Side-chain swaps in a nanobody against a CZB domain-containing protein

The target is a CZB domain-containing protein: MAKAITAGTNASFMEVVKLDHVVYKMEIYKAFIGYHTLDAGQLSNHTHCRLGKWYYEGRGHQQCRDQTSYGQLEAPHARVHESGKAALQAFYAADYSAASQALATMEQSSEEVMGLLDRLVHLSH

The starting nanobody, numbered sequentially along its chain: QVQLQESGGGLVQAGGSLRLSCAVSGSTVSDYDMGWYRQAPGKQREFVASILTKGVLVYRDSVKGRFTISRDNAKNTVYLQMNSLKPEDTAVYYCNAEEEGEEGFIVPKNYWGQGTQVTVSS

The two are predicted to dock like this:
């Protein structure tokens, strides 16, 4: 009974976290097309976003830290944030080759994060 | 209002140690996720270590076991103890504060120091 309510809450949280990271990527693409100017220094680090807070200070740390998918999450999550910032900085420096490479890394890392989050939702109790 | 001042950088031989300090003024250090970042010439600024408001310590993999971040609330200061330094650690080191309660990807109260140079010679 309490497990079912907790599982439903975790699944909803994971969908919010996925959306957060979709929006993160969209803000970077908007800057690329000139929709706005985005300072890479104002972008959150992987430790400060909703997923990061869950991972380091929240229920993920407390309840999931012994799961393989949890342990695998940190590196690609950090890489999404780092590569997104790198893409933005390279774009404003007119280094479009470096920007394109950083974007590819960001998207690959984002796919990895999304897959790991799906596994964690499936396994949550 | 919030100001961050780094100190403690310098020139050191490979295998040596340095301790960086980040003095916070205009606010209380424990209200922020505090972090250290570094940037070598021609490279992107990269995460090094962070101490979160609840005291959790997070490290970049390449510095785990060599670097230690700590916070002294009485002195309103964050430290980075850097041991077993390598030439690859050469960079300008920046202190950063991200205000607790901002959970988005754009952090309006995201403060940076001016940086302190660390040079590790071989």
């Amino acid at each position: 009974m309490a497990k079912a309510i907790t599982a439903g809450t975790n699944a909803s949280f994971m969908e919010v976290v996925k959306l957060d990271h979709v929006v993160y990527k969209m803000e970077i693409y908007k800057a690329f097309i000139g929709y706005h100017t985005l300072d890479a220094g104002q972008l959150s680090n992987h430790t400060h976003c909703r997923l990061g807070k869950w991972y380091y200070e929240g229920r993920g740390h407390q309840q999931c830290r012994d799961q393989t998918s949890y342990g695998q999450l940190e590196a690609p999550h950090a890489r999404v944030h780092e590569s997104g910032k790198a893409a933005l900085q390279a774009f404003y420096a007119a280094d479009y080759s470096a920007a394109s490479q950083a974007l590819a890394t960001m998207e690959q890392s984002s796919e990895e994060v999304m897959g790991l989050l799906d596994r964690l939702v499936h396994l949550s109790h | 209002q919030v100001q961050l001042q780094e100190s403690g950088g310098g020139l050191v031989q490979a295998g040596g140690s340095l301790r960086l300090s980040c003095a916070v003024s205009g606010s209380t250090v424990s209200d922020y996720d505090m972090g250290w970042y570094r940037q070598a010439p021609g490279k992107q600024r990269e995460f090094v270590a962070s101490i979160l408001t609840k005291g959790v310590l997070v490290y970049r993999d390449s510095v785990k076991g060599r670097f230690t971040i700590s916070r002294d609330n009485a002195k309103n200061t964050v430290y980075l103890q850097m041991n077993s330094l390598k030439p690859e650690d050469t960079a300008v080191y920046y202190c950063n504060a991200e205000e607790e309660g901002e959970e988005g990807f754009i952090v309006p109260k995201n403060y940076w120091g001016q940086g302190t140079q660390v040079t590790v010679s071989s």

Every structure and outcome here comes from a computer prediction, with nothing measured in the lab.

Trial 1 makes two swaps in the nanobody's CDR3, E99K and F105G. Computed binding goes down sharply. In the starting design, the parent for now, E99 hydrogen-bonds through its backbone to target H48, and F105 rests on target D20, V23 and Y24. The variant cannot be placed reliably. Glycine removes the ring and loosens the loop, a plausible cause, though the swaps are not separated.

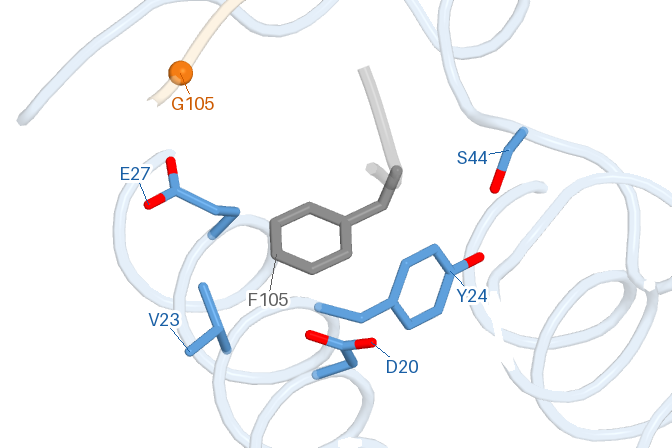
F105G near target D20, V23 and Y24, with the old side chain gray, the new one orange and target residues blue. Each close-up shows one of several predicted models, with close polar atoms joined by dashes; the discussion ignores those that don't recur across predictions.

Trial 2 tries D33Y in CDR1, and computed binding goes far down. D33 hydrogen-bonds to target H48 and forms a salt bridge with target K53. With tyrosine no dependable complex emerges, suggesting that a bulky neutral ring is a poor substitute for the short acid.

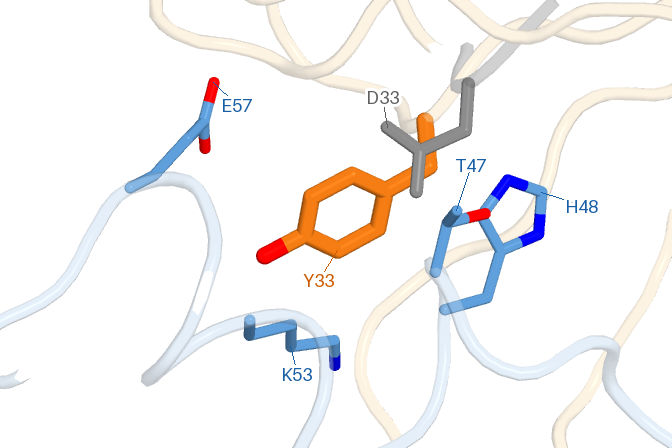
D33Y beside target H48, K53 and E57.

Trial 3, L52V in CDR2, sends computed binding steeply down. L52 lies against target Y56 and E57. Valine is also hydrophobic but may be too short to reach them; its binding position is too uncertain to check.

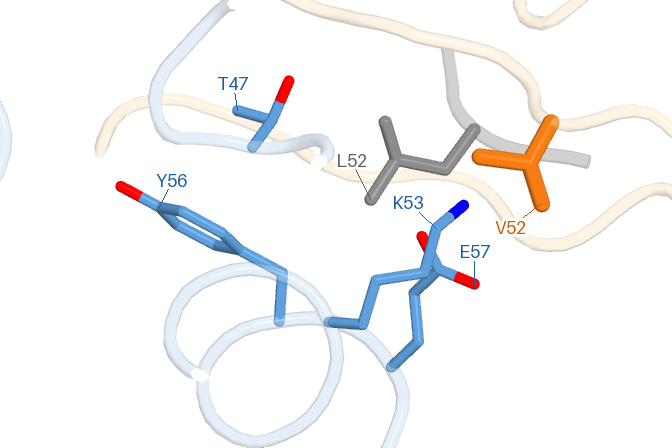
L52V with target Y56 and E57.

Trial 4 puts L52E at the same position. Computed binding goes down. The glutamate forms a salt bridge with target K53 but sits near the like-charged target E57. The nanobody shifts, and its K54 loses a backbone hydrogen bond to that residue. Repulsion and lost packing probably outweigh the new bridge.

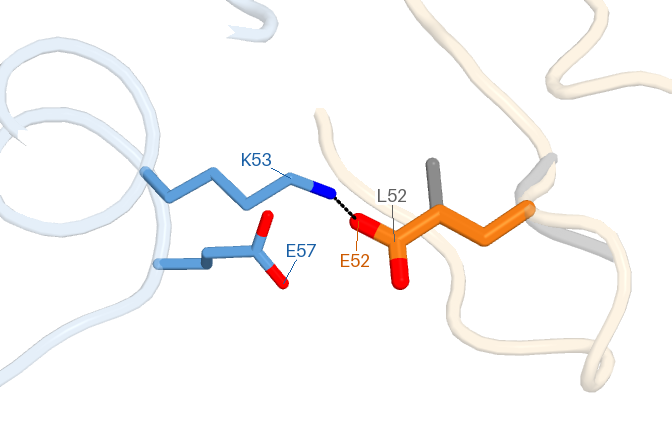
L52E near target K53 and E57.

Trial 5 pairs T53R in CDR2 with E103A in CDR3, and computed binding goes down. Both positions are marginal to the interface before and after. Contacts rearrange elsewhere, including loss of the bond from binder E99 to target H48, but they single out neither swap.

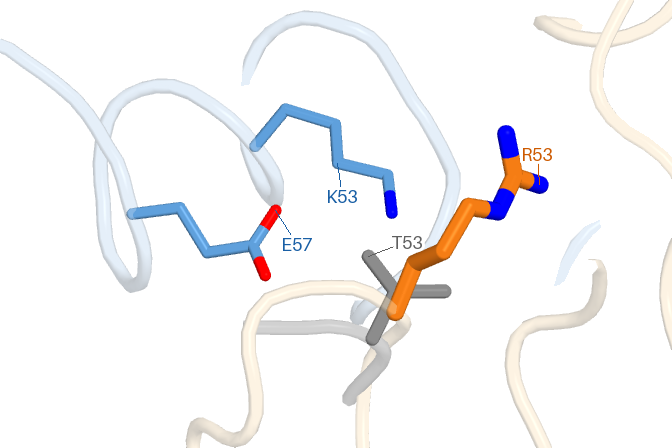
T53R alongside target K53 and E57.

Trial 6 is V58T in CDR2. Computed binding goes down by a wide margin. V58 sits against target T47 and Y56, and the variant finds no convincing placement. Threonine has nearly valine's shape, with a hydroxyl replacing a methyl, so this patch appears to prefer a nonpolar partner.

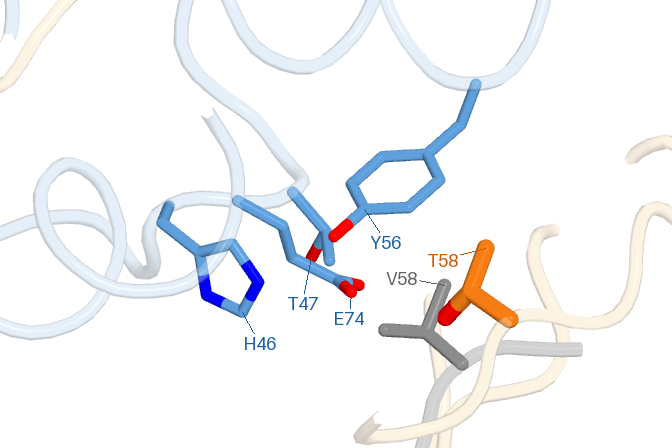
V58T with target T47 and Y56.

Trial 7 makes E99S in CDR3, and computed binding goes up. The backbone hydrogen bond to target H48 survives while the loop resettles: binder F105 trades target D20 for R50, binder I106 picks up target D20, and binder V107 reaches target L38. The benefit seems indirect, through loop shape or the removed charge. This variant becomes the parent.

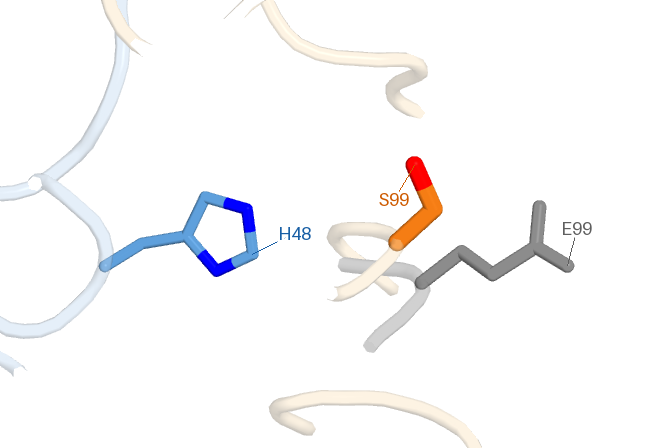
E99S next to target H48.

Trial 8 combines I106F and P108E in CDR3. Computed binding goes down sharply. I106 contacts target D20 and Y24 and pairs backbones with target S44, whereas phenylalanine lies against target L38, Q42 and L43. Glutamate gives up proline's packing against target S44 and H48. Added bulk or the loss of proline's rigidity could be displacing the loop.

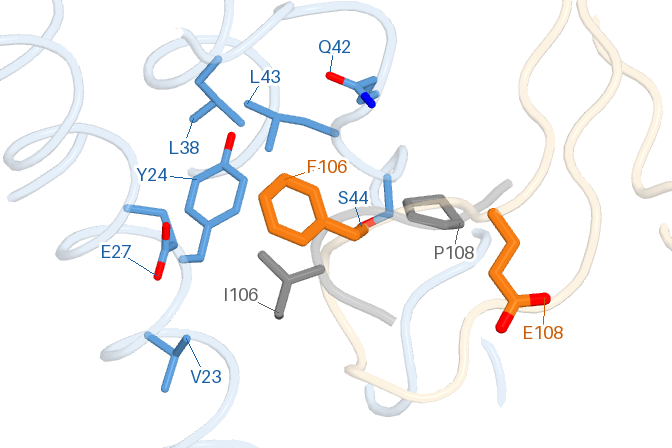
I106F and P108E among target Y24, L38, Q42, L43 and S44.

Trial 9, D33H with L52N, takes computed binding far down. The swaps remove the acid that pairs with target K53 and the nonpolar side chain against target T47, Y56 and E57. No trustworthy complex results, in keeping with earlier swaps at each position.

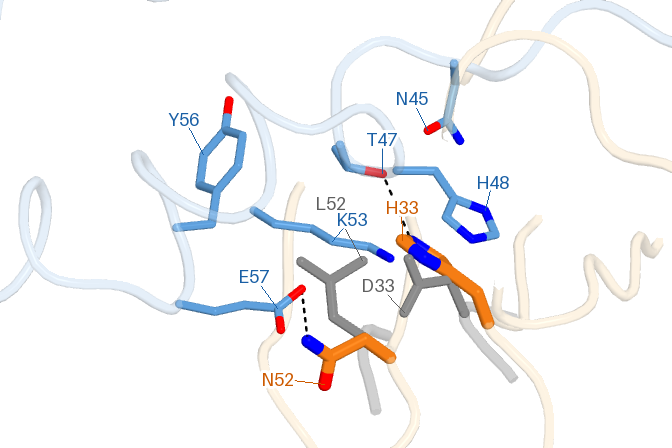
D33H and L52N near target H48, K53, Y56 and E57.

Trial 10 tests D33E with F105L, and computed binding goes down heavily. Glutamate keeps the charge but may be too long for target H48 and K53. Leucine replaces a ring that meets target C49 and R50. Without a reliable placement, either could be responsible.

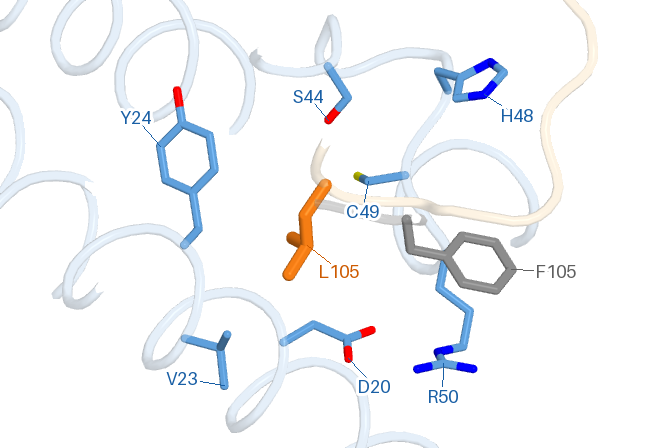
F105L with target S44, C49 and R50.

Trial 11 introduces S50H in CDR2. Computed binding goes down. Serine only grazes target T47, while histidine hydrogen-bonds to it and presses against both it and target N45. These added contacts do not explain the decline.

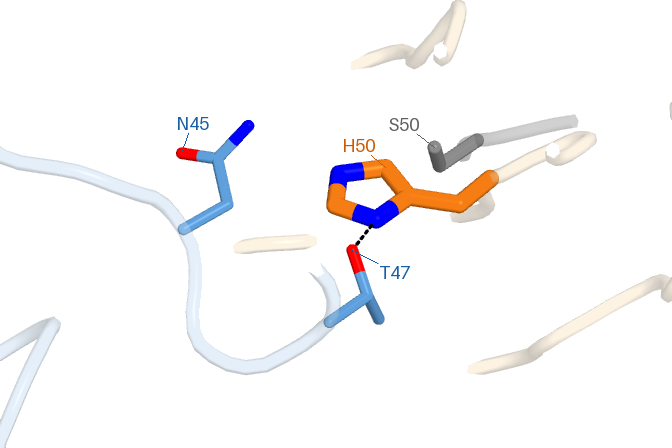
S50H beside target N45 and T47.

Trial 12 joins S50T to G104F in CDR3. Computed binding goes up. Threonine turns the glancing contact with target T47 into packing, plausibly through its extra methyl, and binder D33 is no longer close to target E57. Position 104 has no lasting target contact either way, though phenylalanine could restrain the loop. Both swaps enter the parent, with the credit unresolved.

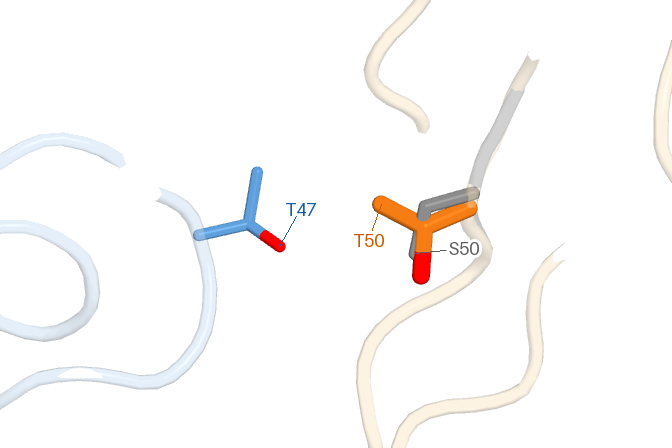
S50T next to target T47.

Trial 13 makes S99N and F105A, and computed binding goes steeply down. Position 99 loses its backbone bond to target H48. Alanine keeps neither phenylalanine's backbone bond to target S44 nor its packing against target C49 and R50. As with glycine, a small residue may leave this stretch unanchored.

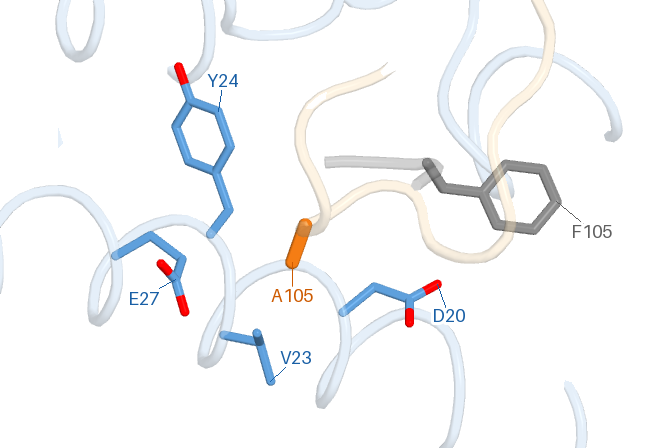
F105A near target D20, V23 and Y24.

Trial 14 changes two CDR2 neighbors, K54Y and G55N. Computed binding goes far down. In the parent, K54 leans on target E57 and bonds to it through the backbone, while G55 just brushes it. The variant's placement is uncertain; losing the lysine's charge or the glycine's flexibility could matter.

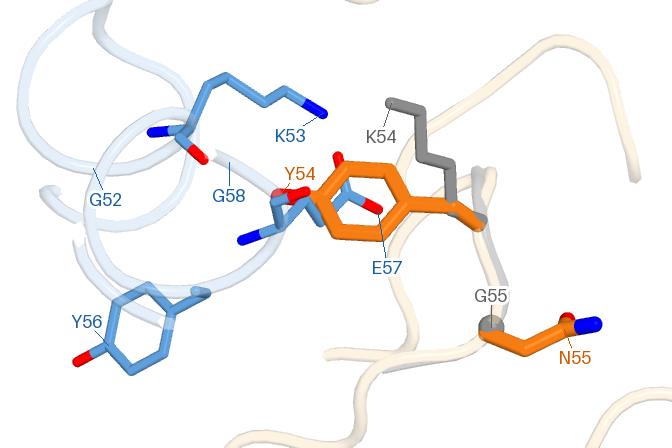
K54Y and G55N with target K53, Y56 and E57.

Trial 15 pairs S99K with F105M, and computed binding goes up. Lysine keeps the backbone bond to target H48. Methionine nestles among target D20, H21, Y24 and C49 and pairs backbones with target S44, while binder I106 moves to target E27 and L38. A flexible chain may fit here better than a ring, though neither swap is isolated. Both carry forward. Lysine 99 also appears in trial 1, so it is evidently tolerated in a suitable setting.

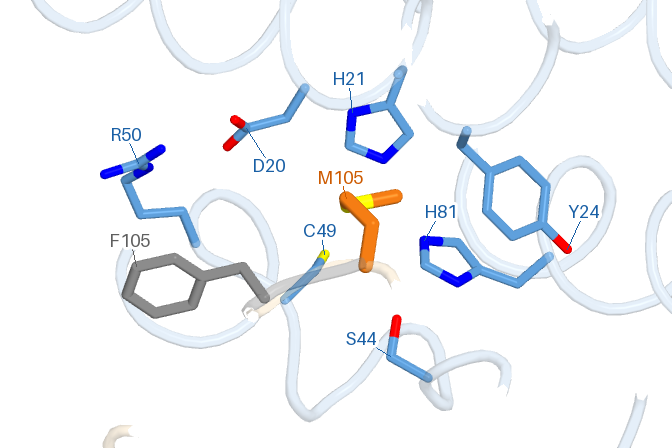
F105M among target D20, H21, Y24, S44 and C49.

Trial 16, D31E in CDR1 with V107A in CDR3, brings computed binding down. Position 31 makes no stable contact in either form. V107 pairs backbones with target Q42 and touches target S44, whereas alanine only skims Q42. That makes V107A the likelier cause, although it is not tested alone.

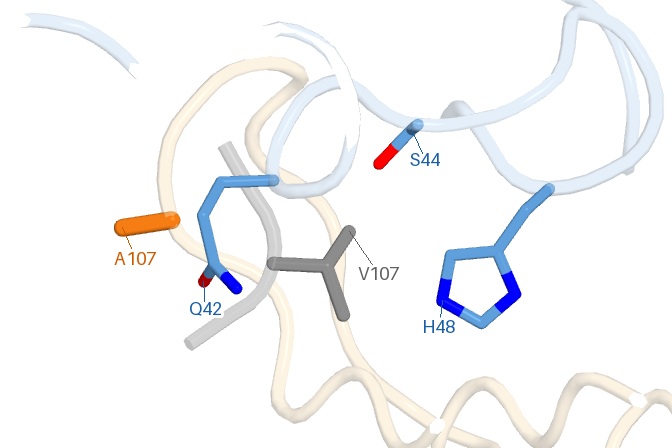
V107A beside target Q42 and S44.

Trial 17 combines D33Y and I106F. Computed binding goes down sharply. Tyrosine hydrogen-bonds to target K53, but the salt bridge and the hydrogen bond to target H48 are gone. Position 106 moves from target E27 and L38 to target D20, Y24 and H81, and binder Y37 and E98 lose their bonds to target N45. The new contacts apparently fail to replace the old ones.

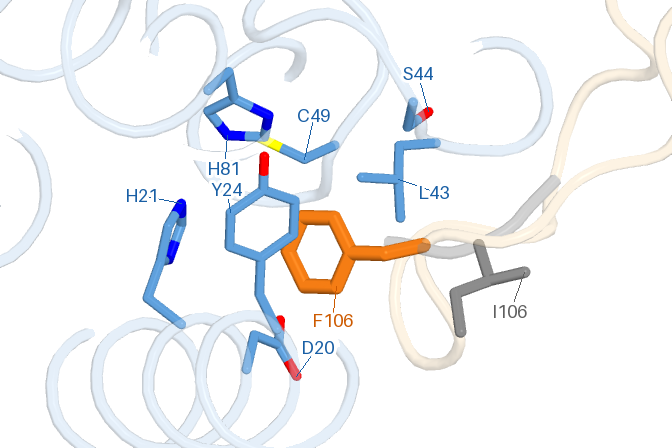
I106F near target D20, Y24, S44 and H81.

Trial 18 tries E103R in CDR3, and computed binding goes far down. E103 has no persistent target contact, and arginine merely brushes target E27. Elsewhere, binder E100 loses its salt bridge with target K53 and binder N110 leaves target Q42, so the charge reversal may act by disturbing the loop.

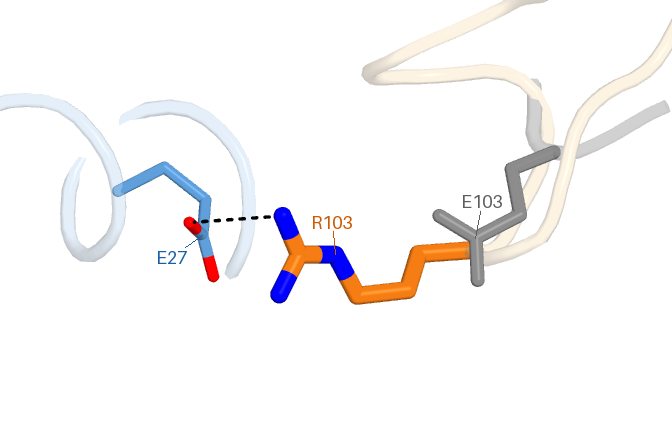
E103R with target E27.

The best design overall comes from trial 15 and carries S50T, E99K, G104F and F105M. Its computed binding is far above the start's, and its interface is predicted with confidence.

Its sequence: QVQLQESGGGLVQAGGSLRLSCAVSGSTVSDYDMGWYRQAPGKQREFVATILTKGVLVYRDSVKGRFTISRDNAKNTVYLQMNSLKPEDTAVYYCNAEKEGEEFMIVPKNYWGQGTQVTVSS

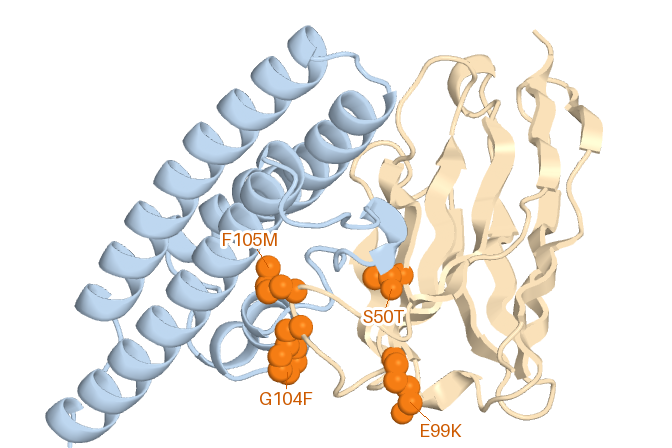
The whole final complex, with the target pale blue, the binder pale orange and side chains that differ from the start as orange spheres.

Against this target, the predictions favor a short acid at binder position 33, bonded to target H48 and K53, with binder E100 also pairing with K53. In CDR2 they favor nonpolar L52 and V58 against the target's T47, Y56 and E57 patch, compact threonine rather than histidine at 50, and an unchanged K54 and G55. Framework residues contribute too, with Y37 bonding to target N45 and W112 to the backbone of target G41.

In CDR3, the favored design makes backbone hydrogen bonds to target Q42, S44 and H48. Position 99 accepts serine or lysine. A long, flexible methionine at 105 meets target D20, H21, Y24 and C49, flanked by F104, which in this design reaches target R50, and by aliphatic I106 and V107. Much of this evidence comes from paired swaps, so it supports the combination more firmly than any one residue.

The predictions argue against rings at binder positions 33 and 106, shorter or polar residues at 52, a hydroxyl at 58, very small residues at 105 or 107, and arginine at 103. An added contact is no assurance of better predicted binding, particularly when established ones are lost.